Side-chain changes in a minibinder designed against PagP

A lysine near the N terminus of the target, the lipid A acyltransferase PagP of Enterobacteriaceae, places a positive charge beside a largely hydrophobic helical surface. The binder is a 63-residue minibinder with two helices. All structures and binding effects described here are computed, and none has been measured.

Target sequence: MTVFQKLGVIFIFLAPLVSNTATAAKLLDHIDAGYTTLRDNVVETWDNPQHYDLYVPVITWHARYAYDHDKAKSYNERPWGAGFGQSRWDDKGNWHSLYLMAFKDSFNKWEPIAGYGWEATWRPLEDDKFHAGLGYTVGVTARDNWHYIPVPVLLPMASIGYGPANFQMTYIPGTYGNGNVYFAWLRFQF

Starting binder sequence: DEESEAFDRETIRELTVLRDRLAEVRRNGGDAEEEDRIAREMLDVLADYLFFVYAEFYSNNFI

The two are predicted to dock like this:
């Protein structure tokens, strides 16, 4: 099936759920609450940043359990580029960011990405310098092999850091021979 | 590919069964609790399928 046919399946079976049910009302309420929360976090980070960040891509790793060995070796796993962002630590000590990055993808072509990142942050040591985070990023990216058509992304994110220096990563899910890619960068807070 | 098509068929099969159950409950006078339970099951299947469609589309272009 094509992507459009698969989206058609979703609409066909969603239709009986959205008409005159308590479930439809609950779904719409959750979507609205989620959108409102995201919008407010984006606006707060845009209007009231505490810091600026430099992003430096360092690793792309195509998971060998999901690729032919020779095929995985053929891809670019040494990205380069740069990114910049605004960030803040909220009252709970959690991390919020708005970022823009451009980096060399698996085919050594430029991939721009812009988005919002959030991590729940854990500080196990008394001096508060070491921190680890787990969260997500939502944004828009475009690639040469899609003719730079913008595509939304929602990806998991994790980091470890010491003071202003952070090692941060994401996992791009997929199928055999497609996706299942780990992408990591250094992030320096100013 | 064959694995993708198998997932498509299984998803459609599951959704068809749930849709038919929902329609039957509605014809039999309606039971809001049972309707909500069936609707939640259908939403769970739809969410999994949407994630699969997104991952397949996105991953067709390596990073």
């Amino acid at each position: 099936m094509t992507v459009f046919q698969k989206l058609g399946v979703i609409f066909i079976f969603l239709a009986p759920l959205v008409s005159n049910t308590a479930t439809a009302a609950k779904l719409l309420d959750h979507i609205d609450a989620g959108y409102t929360t995201l919008r407010d976090n984006v606006v707060e980070t845009w209007d009231n940043p505490q810091h600026y960040d430099l992003y430096v891509p360092v690793i792309t790793w195509h998971a060998r359990y999901a690729y032919d060995h020779d095929k995985a070796k053929s891809y670019n796993e040494r990205p380069w580029g740069a990114g910049f962002g605004q960030s803040r630590w909220d009252d709970k000590g959690n991390w919020h960011s708005l970022y823009l990055m451009a980096f060399k993808d698996s085919f050594n072509k430029w991939e721009p990405i812009a988005g919002y990142g959030w991590e729940a942050t854990w500080r196990p040591l008394e001096d508060d310098k070491f921190h680890a985070g787990l969260g997500y990023t939502v944004g828009v990216t475009a690639r040469d092999n899609w003719h730079y058509i913008p595509v939304p992304v929602l990806l998991p994110m994790a980091s470890i850091g010491y003071g202003p220096a952070n090692f941060q990563m994401t996992y791009i899910p997929g199928t055999y021979g497609n996706g299942n890619v780990y992408f990591a960068w250094l992030r320096f807070q100013f | 590919d064959e694995e993708s098509e198998a997932f498509d068929r299984e998803t459609i099969r599951e959704l068809t069964v749930l849709r038919d159950r929902l329609a039957e409950v509605r014809r039999n006078g309606g039971d809001a609790e049972e309707e909500d339970r069936i609707a939640r099951e259908m939403l769970d299947v739809l969410a999994d399928y949407l994630f699969f469609v997104y991952a397949e589309f996105y991953s067709n272009n390596f990073i």

That lysine, target K6, initially forms salt bridges with binder D8 and E56 and a hydrogen bond with binder S4. Both binder helices cover the neighbouring stretch from target V9 to L17, while the end of helix 2 and the tail reach the target's strands and loops. Each trial mutates the baseline, meaning the best binder at that point, beginning with the starting sequence.

1. Combining I to Y at position 12, L to I at position 46 and E to V at position 56 is predicted to be deleterious. In the baseline, binder I12 on helix 1 touches target V9. On helix 2, L46 lies against target I10, F13 and L14, and E56 pairs with target K6. The variant cannot be placed reliably, so its contacts are unknown and no single mutation can be blamed. The baseline stands.

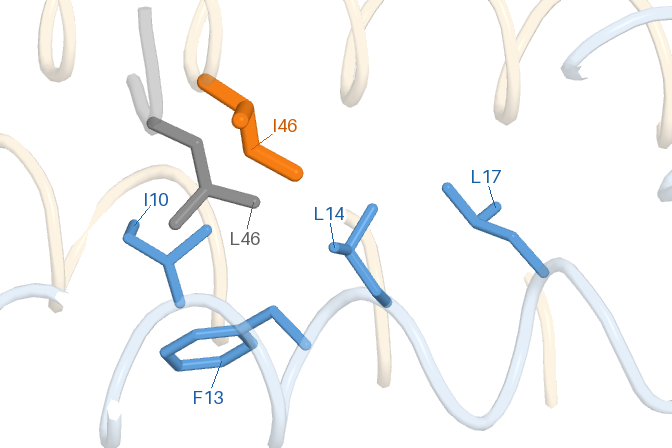
L to I at position 46, with the old side chain in gray, the new one in orange and target I10, F13, L14 and L17 in blue. In every panel, a dashed line is a polar contact in that particular model; the description keeps to bonds found in a majority of the models.

2. N to V at position 61 is predicted to be beneficial. At the end of helix 2, the asparagine makes a backbone hydrogen bond to target R143, whereas the valine rests against that residue. Binder Y58 also gains a hydrogen bond to the backbone of target P152 and leaves target I172. A small nonpolar group may suit the aliphatic part of the arginine. V61 enters the baseline.

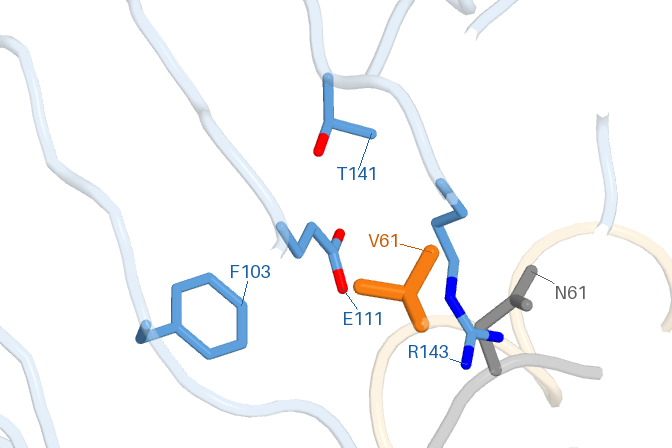
N to V at position 61, with the old binder overlaid on the new pose, near target F103, E111, T141 and R143.

3. I to F at position 12 is predicted to be neutral. The ring keeps the contact with target V9 and reaches target M1. Elsewhere, gains such as binder S59 meeting target G174 and T175 come with losses such as binder Y49 leaving target V9. The extra bulk appears tolerated without advantage, and I12 stays.

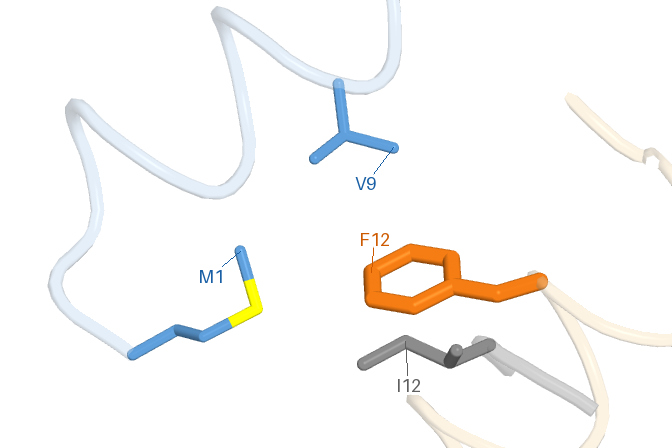
I to F at position 12, beside target M1 and V9.

4. Together, D to P at position 1, R to W at position 19 and Y to F at position 58 are predicted to be strongly deleterious. Binder D1 has no persistent target contact, R19 on helix 1 leans on target F13, and Y58 on helix 2 hydrogen-bonds to the backbone of target P152 and V153. No dependable complex emerges for the variant, leaving the cause unresolved. None of the mutations is kept.

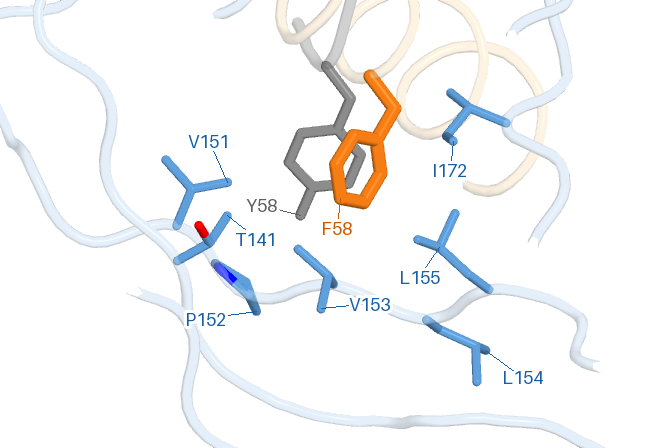
Y to F at position 58, among target residues including V151, P152, V153 and I172.

5. The set of E to N at position 35, D to H at position 36 and Y to W at position 58 is predicted to be deleterious. Early in helix 2, binder E35 grazes target N20 and D36 hydrogen-bonds to target T23; neither replacement holds a contact. The tryptophan lies against target T141, V151, P152 and V153 without the tyrosine's hydrogen bonds. The cost could arise at either end of the helix, and the baseline is unchanged.

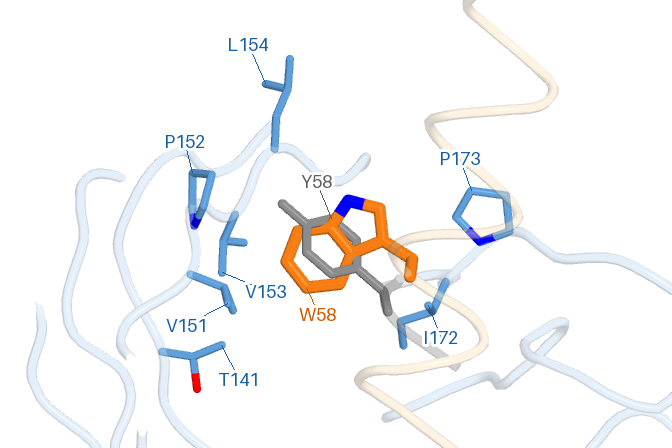
Y to W at position 58, near target T141, V151, P152 and V153.

6. V to R at position 61 is predicted to be deleterious. Like the valine, the arginine contacts target R143, and it adds contact with target W146 and a salt bridge to target E111. However, it brings its positive charge close to that of R143, and repulsion plausibly outweighs the new pairing. V61 is retained.

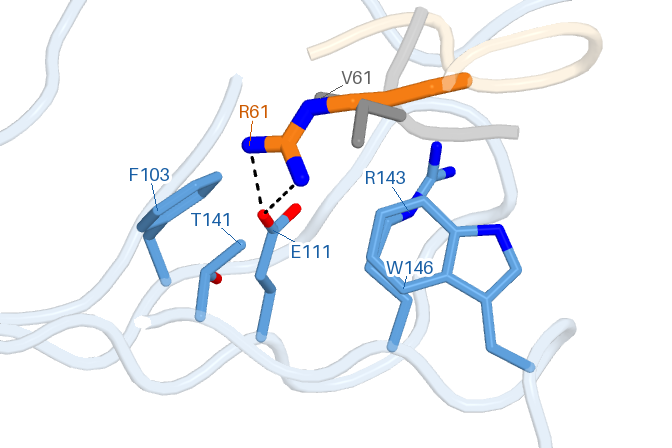
V to R at position 61, with the old binder overlaid on the new pose, near target E111, R143 and W146.

7. For Y to L at position 58, the effect is predicted to be beneficial. The leucine gives up the hydrogen bonds to the backbone of target P152 and V153 and settles against target I172 and P173. Binder V61 gains contact with target V151 and a backbone hydrogen bond to target N145, while the backbones of binder F62 and target G179 become hydrogen-bonded. A smaller aliphatic side chain may let the binder's C-terminal end seat better. L58 is carried forward.

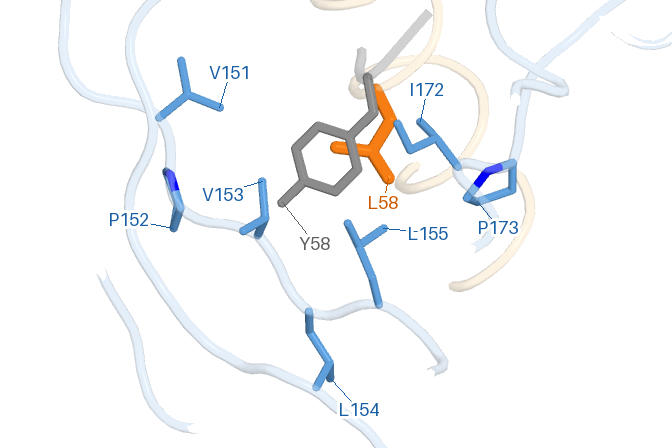
Y to L at position 58, with target P152, V153, I172 and P173.

8. Pairing L to R at position 43 with L to F at position 50 is predicted to be deleterious. In mid-helix 2, binder L43 lies against target L17 and T23, but the arginine only brushes L17, and binder A39 also loses target T23. Either residue at position 50 contacts target I10. A charge replacing nonpolar packing is the likelier cause, although the mutations are not separated. Both leucines stay.

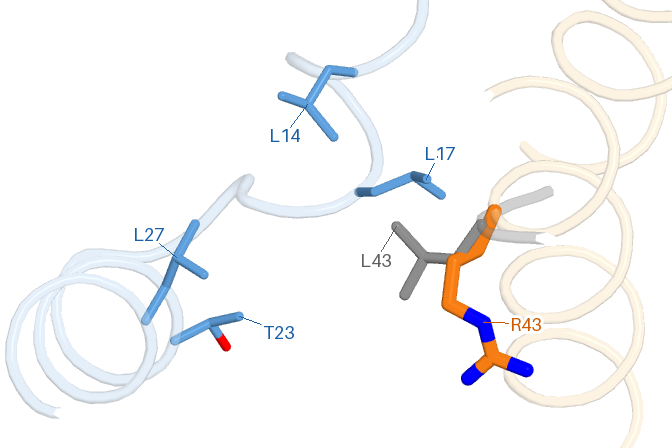
L to R at position 43, facing target L14, L17, T23 and L27.

9. R to I at position 26 with E to Q at position 56 is predicted to be beneficial. On helix 1, binder R26 hydrogen-bonds to the backbone of target P16, whereas the isoleucine scarcely reaches target N20. The glutamine trades the salt bridge with target K6 for a hydrogen bond and nestles against target V3 and K6. Packing also shifts elsewhere, with binder L22, L43 and V53 gaining target T21, A24 and L7, respectively, and binder M42 and L46 leaving target F13. Credit cannot be divided, and both mutations join the baseline.

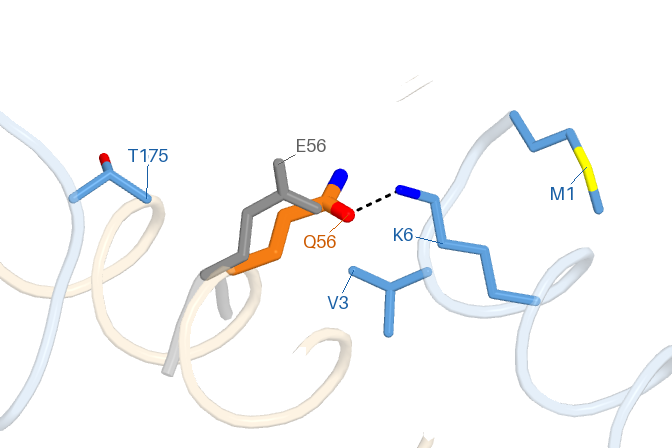
E to Q at position 56, near target M1, V3, K6 and T175.

10. D to F at position 8 is predicted to be strongly deleterious. Binder D8, on helix 1, touches target M1 and K6 and supplies the remaining salt bridge to K6. Phenylalanine cannot pair with that charge, and the variant has no reliable placement. This suggests that the aspartate helps anchor the helix, though the ring's bulk could also matter. D8 remains.

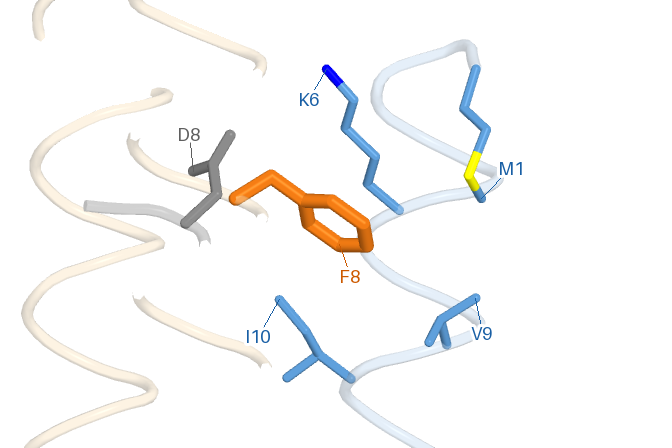
D to F at position 8, alongside target M1, K6, V9 and I10.

11. Jointly, A to V at position 55, N to K at position 60 and I to N at position 63 are predicted to be beneficial. On helix 2, the valine sits against target P173 and G174, which the alanine only skims, and position 60 exchanges packing against target W146 for a backbone hydrogen bond to it. The terminal residue leaves target F107 and N178, forming a backbone hydrogen bond to target Y75 and a hydrogen bond to target N145. Fuller packing and a better polar match to these loops may both contribute, but no mutation is isolated. All three are adopted.

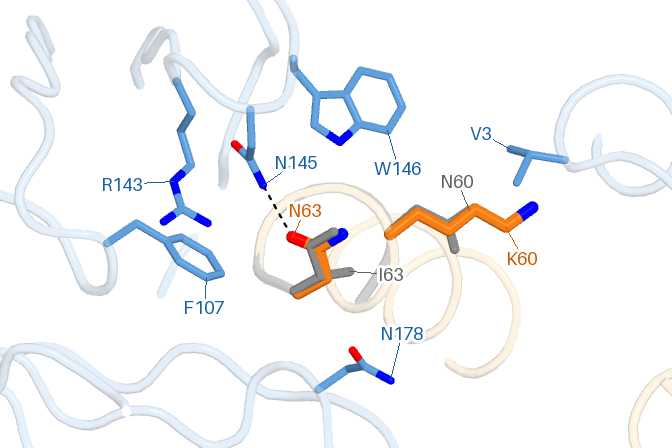
I to N at position 63 and N to K at position 60, near target F107, N145, W146 and N178.

12. F to K at position 57 is predicted to be strongly deleterious. Binder F57, late in helix 2, covers V151 on a target strand. The lysine variant yields no trustworthy arrangement, so its contacts cannot be read. A flexible, charged side chain is probably a poor substitute for a ring on this nonpolar surface. The baseline keeps F57.

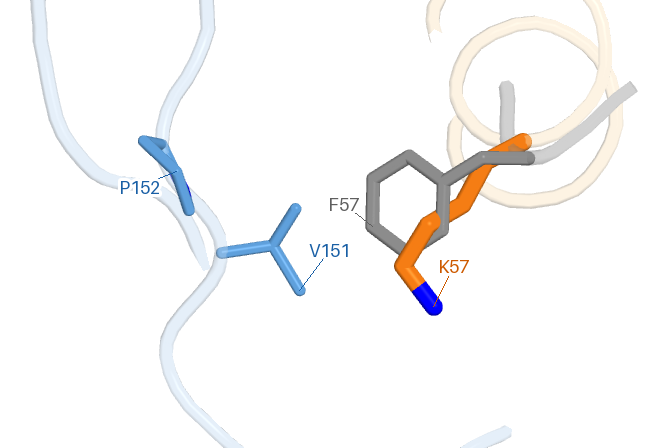
F to K at position 57, beside target V151 and P152.

13. The pair V to E at position 55 and Q to Y at position 56 is predicted to be strongly deleterious. The glutamate retains little of the valine's contact with target P173 and G174. The tyrosine lies against target V3 and K6 but lacks the glutamine's hydrogen bond to K6, and binder S59 loses its hydrogen bonding to target T175. New packing by binder V53, Y54 and F57 apparently fails to compensate. Either mutation could be responsible, and both are dropped.

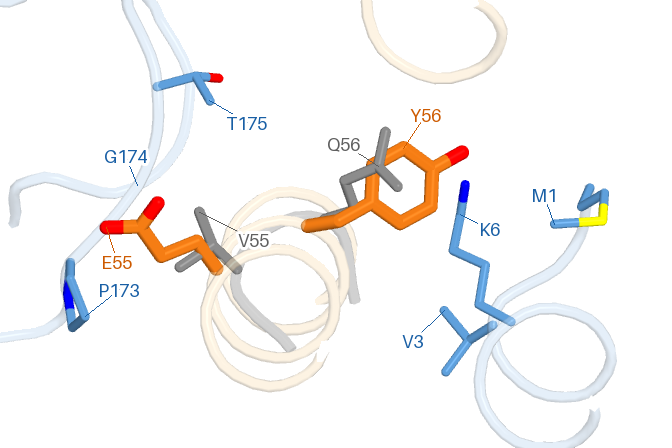
Q to Y at position 56 and V to E at position 55, with target V3, K6, P173, G174 and T175.

14. Introducing D to P at position 8 and F to W at position 62 is predicted to be strongly deleterious. In the baseline, binder D8 pairs with target K6, and F62 in the tail fits against target R143, V153 and I172. The variant's position on the target is uncertain. Proline removes the charge and may distort helix 1, which agrees with trial 10, so the effect of tryptophan alone is unknown. Neither is kept.

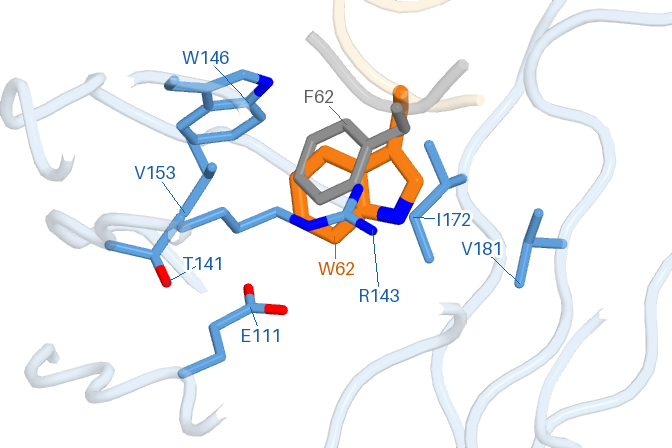
F to W at position 62, among target residues including R143, W146, V153 and I172.

15. L to I at position 15 is predicted to be strongly deleterious. Both isomers contact target F13 from helix 1, while binder L46 gains target F13 and loses target I10. These modest changes do not explain so large an effect, although a beta-branched side chain may fit the helix less well. L15 stays.

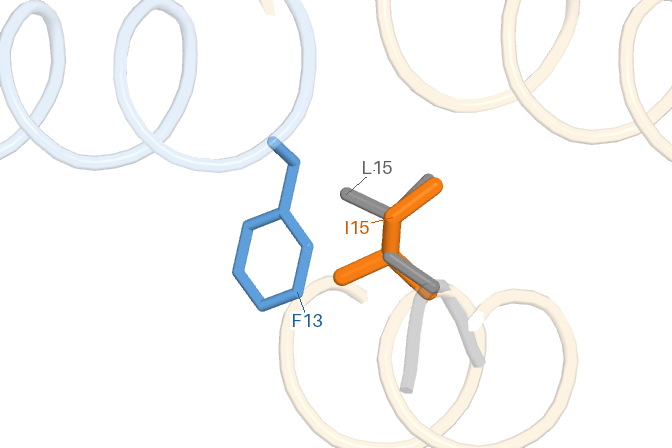
L to I at position 15, next to target F13.

16. With Y to L at position 49 and F to H at position 62, the effect is predicted to be strongly deleterious. On helix 2, the leucine preserves the tyrosine's contacts with target K6, V9 and I10. The histidine keeps target I172 but loses target R143 and V153 and the backbone hydrogen bond with target G179. Despite gains elsewhere, hydrogen bonds from binder S4 to target K6 and from binder S59 to the side chain of target T175 also disappear. A smaller, more polar ring may loosen the tail, but position 49 cannot be excluded. The baseline is unchanged.

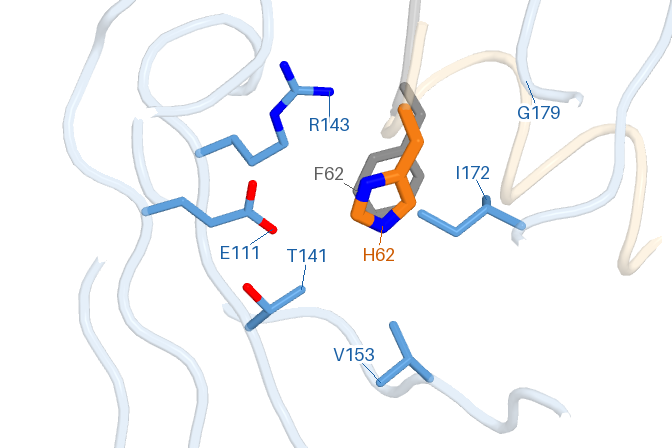
F to H at position 62, near target R143, V153, I172 and G179.

The best design is the baseline from trial 11, which is predicted to bind far better than the start and has a confidently modelled interface. Its new residues are I26, V55, Q56, L58, K60, V61 and N63.

Final binder sequence: DEESEAFDRETIRELTVLRDRLAEVIRNGGDAEEEDRIAREMLDVLADYLFFVYVQFLSKVFN

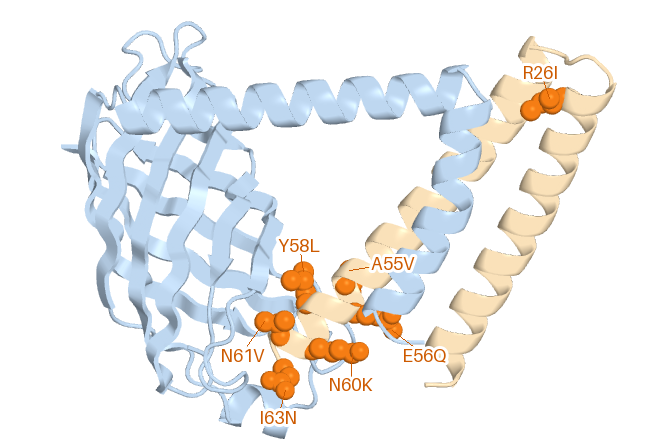
The final complex, with the target in pale blue, the binder in pale orange and side chains that differ from the start as orange spheres.

Around target K6, the predictions favor polar partners: aspartate at binder position 8, supported by hydrogen bonds from S4 and Q56. Along the target's hydrophobic helical surface, they favor leucine at binder position 15, with L43, L46, Y49 and L50 supplying further packing, although these latter residues are changed only in combinations. At the target's strands and loops, they favor phenylalanine at binder position 57, leucine over tyrosine at 58 and a small nonpolar residue at 61. Binder V55 and F62 add nonpolar contact there, and S59, K60 and N63 add hydrogen bonds, with their individual contributions unresolved.

The predictions disfavor an aromatic ring in place of binder D8, positive charge at binder position 57 or 61, and even the conservative exchange of leucine for isoleucine at 15. Less directly, they also argue against charged side chains at binder positions 43 and 55 and against replacing F62.